# Side-chain changes in a minibinder against an HTH HARE-type domain

A surface that mixes exposed aromatic rings with charges of both signs poses a double problem: a binder must cover the rings with nonpolar groups while giving the nearby charges suitable partners. Such a site was examined on an HTH HARE-type domain-containing protein from Candidatus Woykebacteria. All structures and binding outcomes described here were computed, and none was measured.

Target sequence: MARRAKIPIGEKHVSRAIKTKGGRASLEEITQHIWQYYPTLVRPEVPELYYGAFRVLKDRVSGILTRQKGGSFRNVSGKWEEIKQGGRS

Starting binder, 88 residues: SSEEDLSILAEVLADPELARKLGRVLAAIQAADESAFDRAMPDFAKALEQYIQRTKDPELRRRMRRFETKLMMLGERFFDEAKRRAAQ

Structure prediction before any mutation:
């Protein structure tokens, strides 16, 4: 099913969500953050479609996380964290 | 916050149509009936967003939209967990 445009969110939105939640966030928390703070990117025009679109957003976020697992993100006990590059004092 | 959630719940319950539609959403969760939830949630979202458009207080609008998002997330968590348990 390739006729629908992908939701225009990416790694940077997921990263910001994790940071906003204190460095660790569940898939649901990340999805909730993006839904709340980027409504023009993710919400359909009519509210009847909100729940369906919210589920699609969750799947999109899951795809971003899974594709970058071990690279940009890691899952520790059901929460996602960013893998930091370089050392840290 | 729990105070914000209780305040918004009181506002929703004061409106008969919102209360009825929220009741259907909550009943679907209590019955673990995902099909009923998938039917009830769109109806509630429509009514809630119409109510929000009539609301003049921007802070109340933000709180109501947060409540809406929490309800959607509750549904996703609940039914996703129910599916995972059923697959064991």
């Amino acid at each position: 099913m390739a006729r629908r445009a992908k939701i225009p969110i990416g790694e940077k939105h997921v990263s910001r969500a994790i940071k906003t939640k204190g460095g660790r966030a569940s898939l649901e928390e990340i999805t909730q953050h993006i839904w709340q703070y980027y409504p023009t990117l993710v919400r359909p025009e009519v509210p009847e479609l909100y729940y369906g679109a919210f589920r699609v957003l969750k799947d999109r976020v899951s795809g971003i996380l899974t594709r970058q697992k071990g690279g940009s993100f890691r899952n520790v006990s059901g929460k996602w964290e960013e893998i930091k590059q370089g050392g840290r004092s | 916050s729990s105070e914000e959630d209780l305040s918004i719940l009181a506002e929703v319950l004061a409106d008969p149509e919102l209360a009825r539609k929220l009741g259907r959403v909550l009943a679907a969760i209590q019955a673990a009936d995902e099909s009923a939830f998938d039917r009830a949630m769109p109806d509630f979202a429509k009514a809630l967003e119409q109510y929000i458009q009539r609301t003049k207080d921007p802070e109340l609008r933000r709180r109501m939209r947060r409540f809406e998002t929490k309800l959607m997330m509750l549904g996703e968590r609940f039914f996703d967990e129910a599916k995972r348990r059923a697959a064991q």

The binder met this largely helical site with its helices 3 and 4. The target presented aromatic Trp35, Tyr50, Tyr51 and Phe54, acidic Glu28, Glu29 and Glu48, and basic Arg43, Arg55 and Lys58. Each design was built on and compared with the reference, the best binder so far, which was initially the starting sequence. All changes were made in the binder.

## The Arg55 edge and the Phe54 patch

Asp38Glu, in helix 3, was predicted to be strongly deleterious. Asp38 had only grazed target Tyr51 and Arg55, and the variant could not be placed on the target with confidence. Because the charge was retained, the extra methylene may have been the difficulty, although such light contacts hardly explained so large an effect.

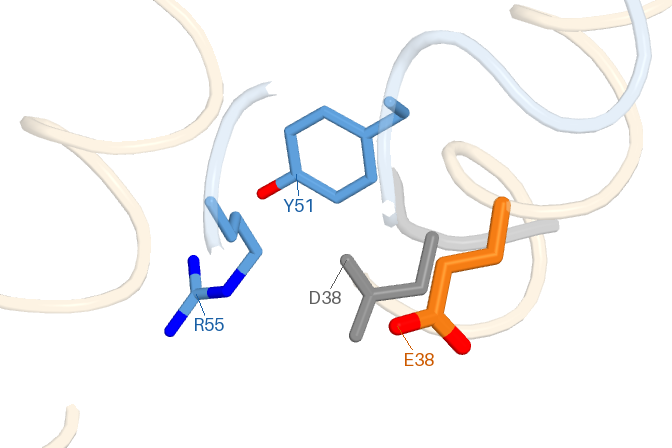
Asp38Glu beside target Tyr51 and Arg55, with the old side chain in gray, the new one in orange and target residues in blue. In every panel, a dashed line is a polar contact in that particular model; the text goes by what most predictions agree on, which may be fewer bonds.

With Thr69His, in helix 4, the modelled interface deteriorated sharply. Thr69 had packed against target Gln32, Trp35 and Phe54, whereas histidine gave no reliable binding geometry. A space suited to a small, branched side chain plausibly could not accommodate an imidazole ring.

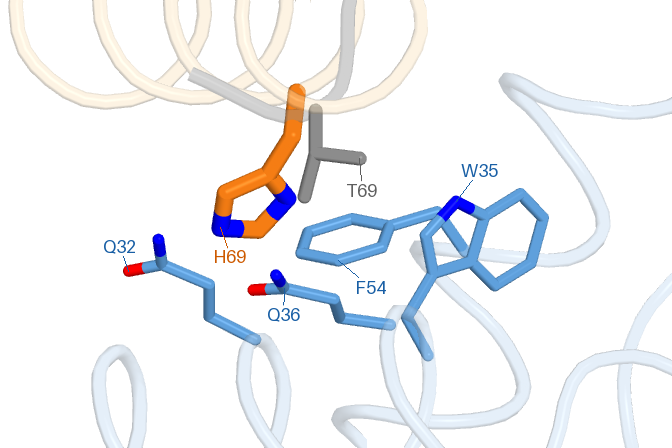
Thr69His with target Gln32, Trp35, Gln36 and Phe54.

Met73His, one turn further along, scored below the reference. The methionine had lain against target Glu28, Gln32 and Phe54, and the variant's position was uncertain. A flexible nonpolar chain probably followed this mixed surface better than a rigid polar ring.

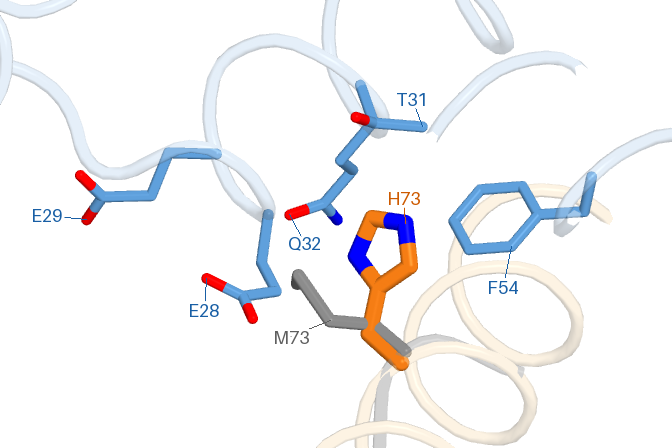
Met73His overlaid on the reference pose, near target Glu28, Gln32 and Phe54.

## Opposite Glu48

Lys46Met, in helix 3, was predicted to bind more weakly. Lys46 had both packed against target Glu48 and formed a salt bridge with it; with methionine, no dependable complex emerged. Methionine preserves much of lysine's shape, which pointed to the lost charge as the likely cause.

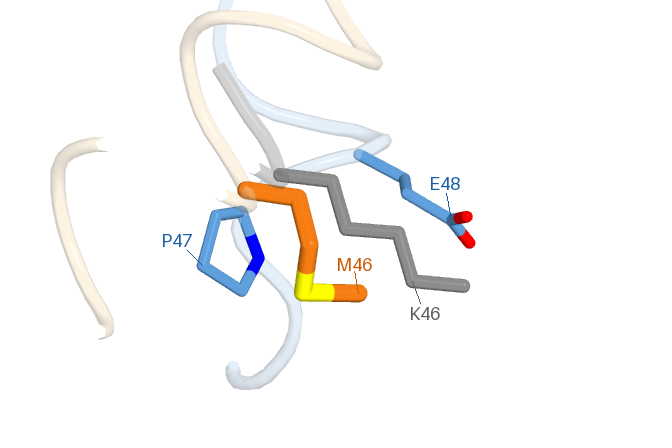
Lys46Met with target Pro47 and Glu48.

For Lys46Phe, the predicted effect was strongly negative, and the binder's placement was again unresolved. Phenylalanine likewise could not pair with Glu48, and a bulky hydrophobic ring beside a carboxylate may have added to the cost.

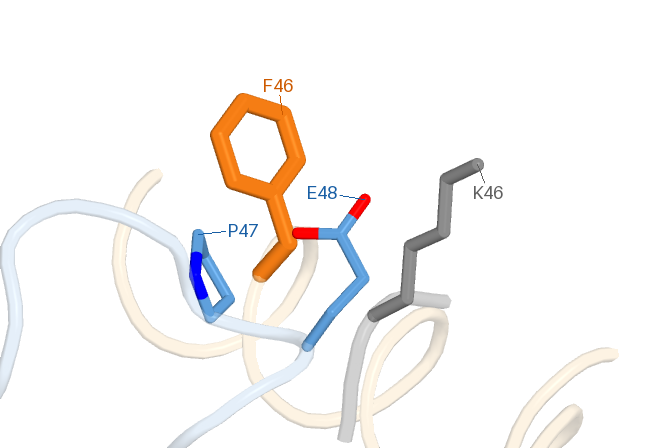
Lys46Phe with target Pro47 and Glu48.

## The basic residues and the Pro47–Tyr50 rim

Asp38Ser and Glu76Lys together scored far below the reference. Asp38 had made only marginal contacts, but Glu76, in helix 4, had packed against target Tyr51, Arg55 and Lys58 and formed salt bridges with the latter two. The variant had no trustworthy pose. Repulsion between lysine and these basic residues was a reasonable explanation, but the two changes were not separated.

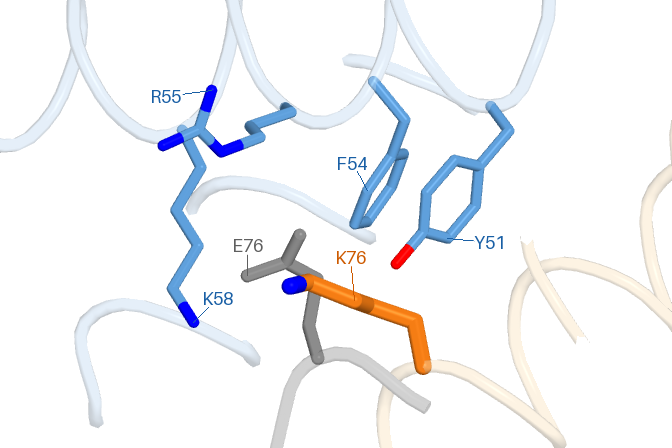
Glu76Lys with target Tyr51, Phe54, Arg55 and Lys58.

Glu68Arg, also in helix 4, was predicted to be highly deleterious. Glu68 had rested on target Tyr50, and no firm arrangement was found with arginine. The reversal may have added unwelcome positive charge to a region where binder Arg65 already lay close to target Arg43.

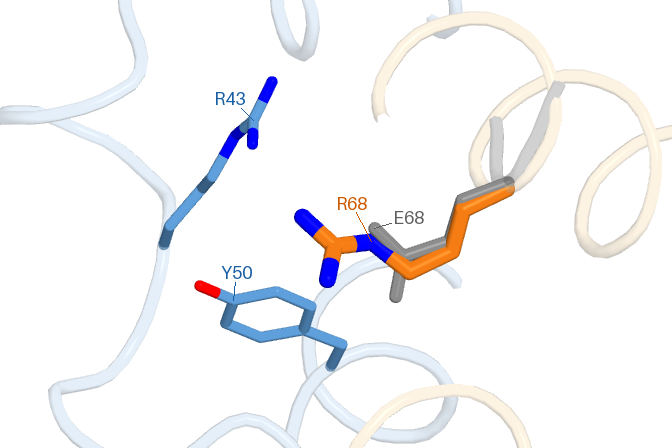
Glu68Arg overlaid on the reference pose, with target Arg43 and Tyr50.

The modelled interface deteriorated with Lys46Pro, which left the docking uncertain. Like methionine and phenylalanine, proline could not form the salt bridge to target Glu48. It also lacks the backbone NH needed within a helix, yet it fared less badly than phenylalanine, so the missing charge remained the simplest shared explanation.

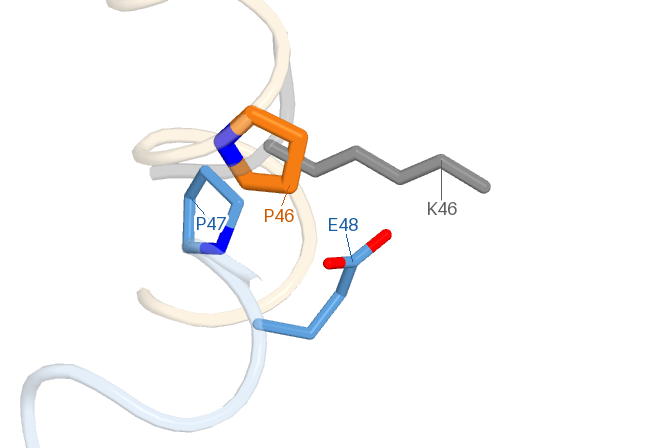
Lys46Pro with target Pro47 and Glu48.

Glu49Tyr, in helix 3, was predicted to bind far more weakly. Glu49 had packed on target Pro47 and Tyr50. Although tyrosine can stack against both kinds of ring, no convincing complex resulted, suggesting that this rim preferred the slimmer, acidic side chain.

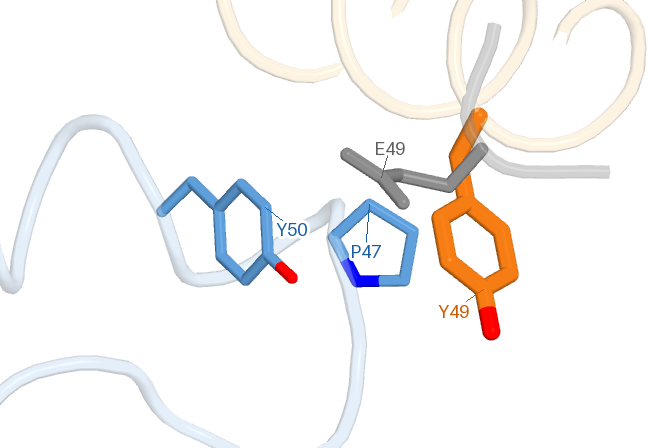
Glu49Tyr with target Pro47 and Tyr50.

## Along helix 4

The combination of Met73Tyr and Glu76Tyr had a large negative predicted effect. Met73 had covered target Glu28, Gln32 and Phe54, and Glu76 had paired with Arg55 and Lys58; the variant could not be reliably positioned. Crowding by two rings and removal of the carboxylate were both plausible causes, and neither change could be blamed alone.

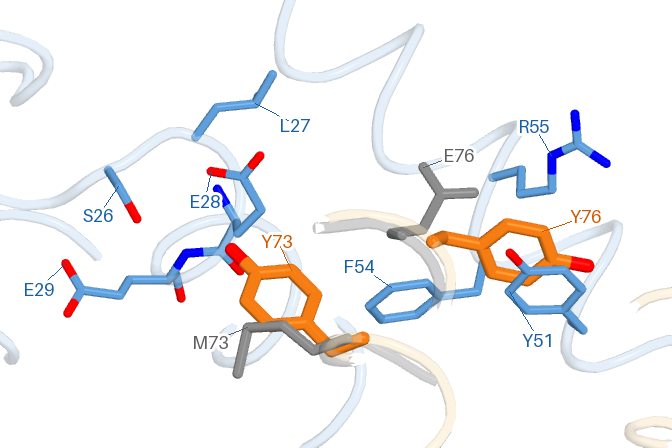
Met73Tyr and Glu76Tyr overlaid on the reference pose, near target Glu28, Tyr51, Phe54 and Arg55.

Arg66Thr was predicted to be essentially neutral and was not retained. Arginine and threonine each just brushed target Gln36, consistent with a peripheral position where length and charge mattered little.

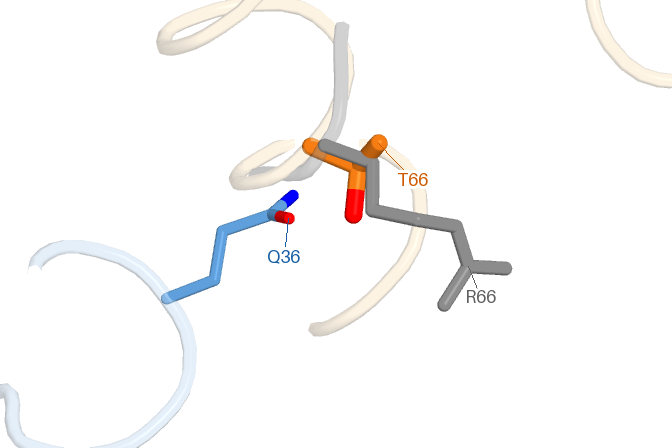
Arg66Thr with target Gln36.

Gly75Ile scored far below the reference. Gly75 had scarcely met target Tyr51, and isoleucine yielded no well-defined complex. Interface contacts did not account for this result; the branched side chain may instead have disturbed the binder's own helix packing.

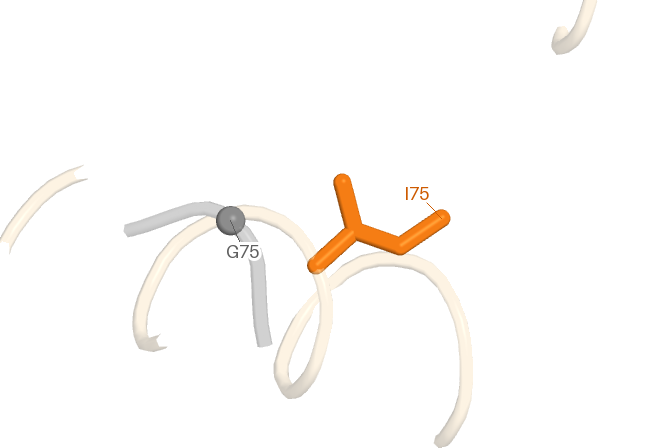
Gly75Ile overlaid on the reference pose, with no target residue near enough to be drawn.

## Along helix 3

Glu34Pro was predicted to be beneficial, and this design became the reference. Glu34 had made a glancing contact with target Arg55, and proline made no consistent contact at all. Elsewhere, binder Asp80 gained a salt bridge to target Lys58. The benefit therefore seemed indirect: proline often suits the beginning of a helix, and here it may have steadied helix 3.

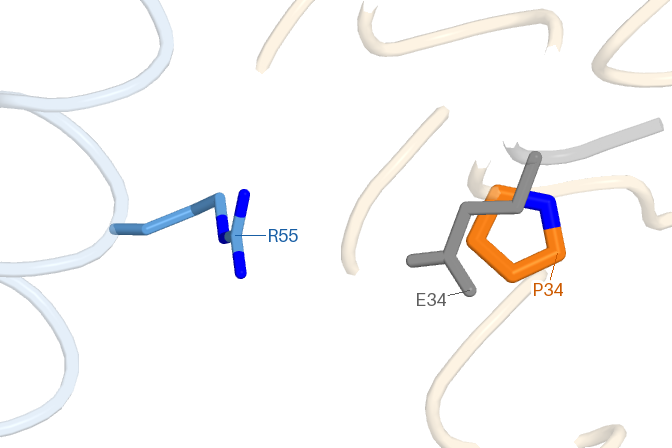
Glu34Pro with target Arg55.

When Met41Leu was added to the Pro34 reference, the modelled interface deteriorated severely. Met41 had packed on target Tyr51, whereas leucine left the binding mode undetermined. Both are hydrophobic, so the fit to this ring probably depended on methionine's longer, unbranched shape.

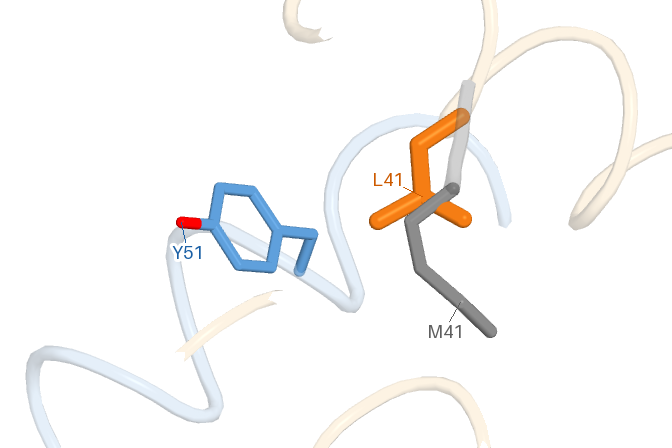
Met41Leu with target Tyr51.

Glu49Lys was predicted to bind much more weakly than the reference. The glutamate's packing on target Pro47 and Tyr50 gave way to an uncertain pose. Lysine and tyrosine both removed a negative charge and extended the side chain, so either property may have mattered; lysine could also have been repelled by target Arg43.

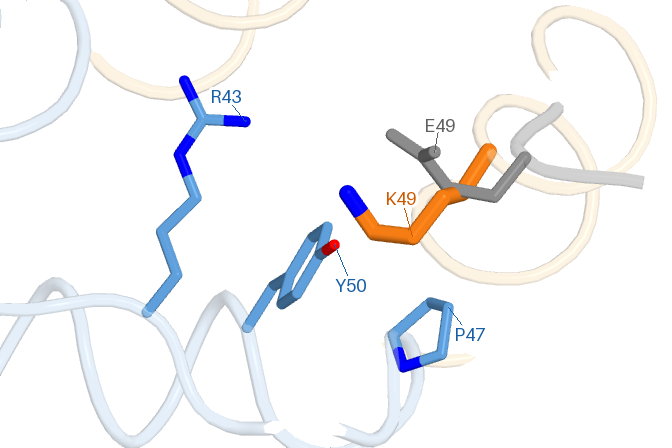
Glu49Lys overlaid on the reference pose, with target Arg43, Pro47 and Tyr50.

Ala45Met, made together with Phe78Ala in helix 4, scored far above the reference and replaced it. Ala45 had packed on target Pro47, whereas Met45 lay against Tyr51. Position 78 had no persistent target contact with either side chain.

The surrounding contacts also shifted. Binder Pro42 moved its packing from target Glu48 to Tyr51, while binder Phe37 ceased to pack on Tyr51 and Lys46 on Glu48. Binder Gln53 gained a hydrogen bond to Glu48, and binder Arg77 a salt bridge to target Glu29. Methionine may have covered the tyrosine ring more effectively, and removing Phe78 may have let the helices settle differently, but their contributions were not isolated.

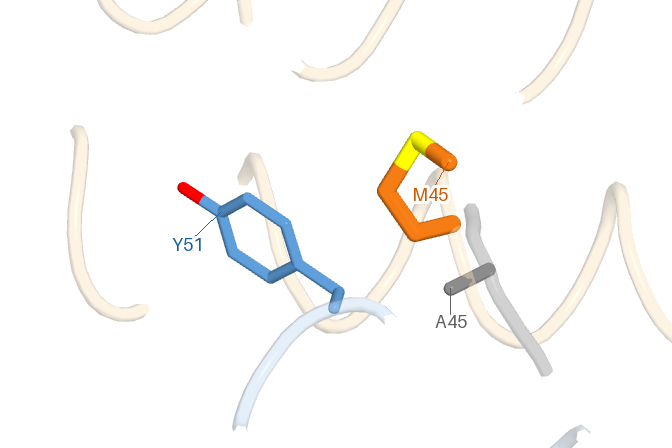
Ala45Met with target Tyr51, the previous binder overlaid on the new pose.

In the background of Pro34, Met45 and Ala78, the predicted effect of Asp38Asn was positive, and the change was kept. Asp38 had by then formed a salt bridge with target Arg55, which Asn38 replaced with a hydrogen bond. Asparagine keeps aspartate's length, and a neutral amide costs less to desolvate. Together with the earlier glutamate result, this suggested that reach mattered more than charge, although the backgrounds differed.

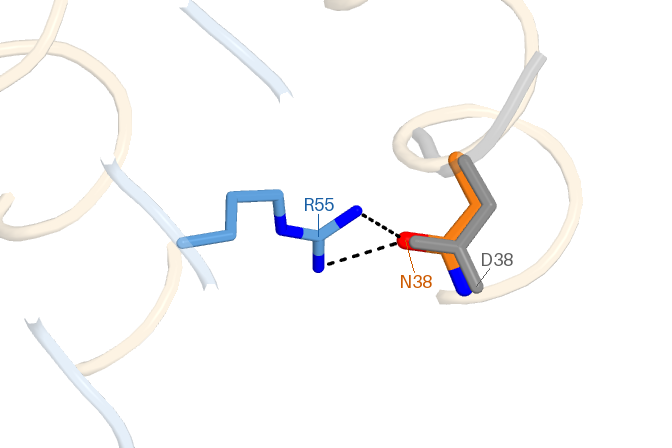
Asp38Asn with target Arg55.

## The assembled interface

The best design carried Glu34Pro, Asp38Asn, Ala45Met and Phe78Ala. It scored far above the starting binder, and its interface was predicted with confidence.

Final sequence: SSEEDLSILAEVLADPELARKLGRVLAAIQAADPSAFNRAMPDFMKALEQYIQRTKDPELRRRMRRFETKLMMLGERAFDEAKRRAAQ

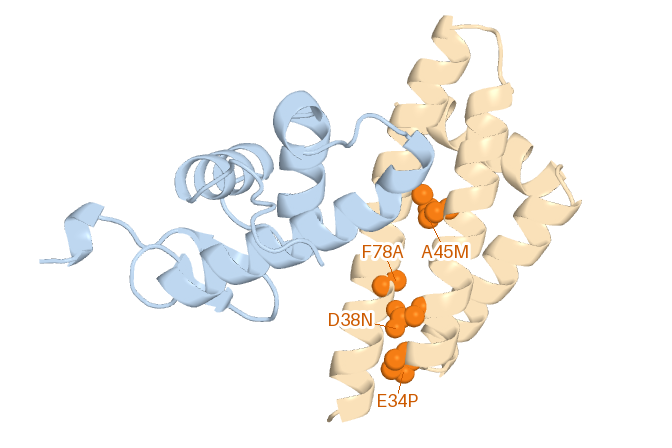
The final complex, with the target in pale blue, the binder in pale orange and side chains differing from the start as orange spheres.

The predictions favored flexible nonpolar cover for the target's aromatic residues. Binder Met41, Pro42 and Met45 gathered on Tyr51, and Met72 spanned Trp35, Tyr51 and Phe54. Compact Thr69 packed on Trp35 and Gln36 and hydrogen-bonded to Trp35, while Met73 lay across Glu28, Glu29 and Gln32. Of these positions, only 41, 69 and 73 were changed singly, and each preferred its original residue.

Around this center, the models favored matched polar partners. Binder Glu76 paired with target Arg55 and Lys58 and hydrogen-bonded to Tyr51. Asp80 also paired with Lys58, despite lying near the like-charged Glu28, and Arg77 paired with Glu29. The binder amides Asn38 and Gln53 hydrogen-bonded to Arg55 and Glu48, respectively. Away from direct contact, proline was favored at position 34, and Ala78 accompanied Met45.

The predictions argued against rings at binder positions 49, 69 and 73, leucine at 41, glutamate at 38 and isoleucine at 75. They also disfavored positive charge at 49 and 68, and probably at 76. Lysine was preferred at 46 in the starting pose, although its contacts with target Glu48 were absent from the final model.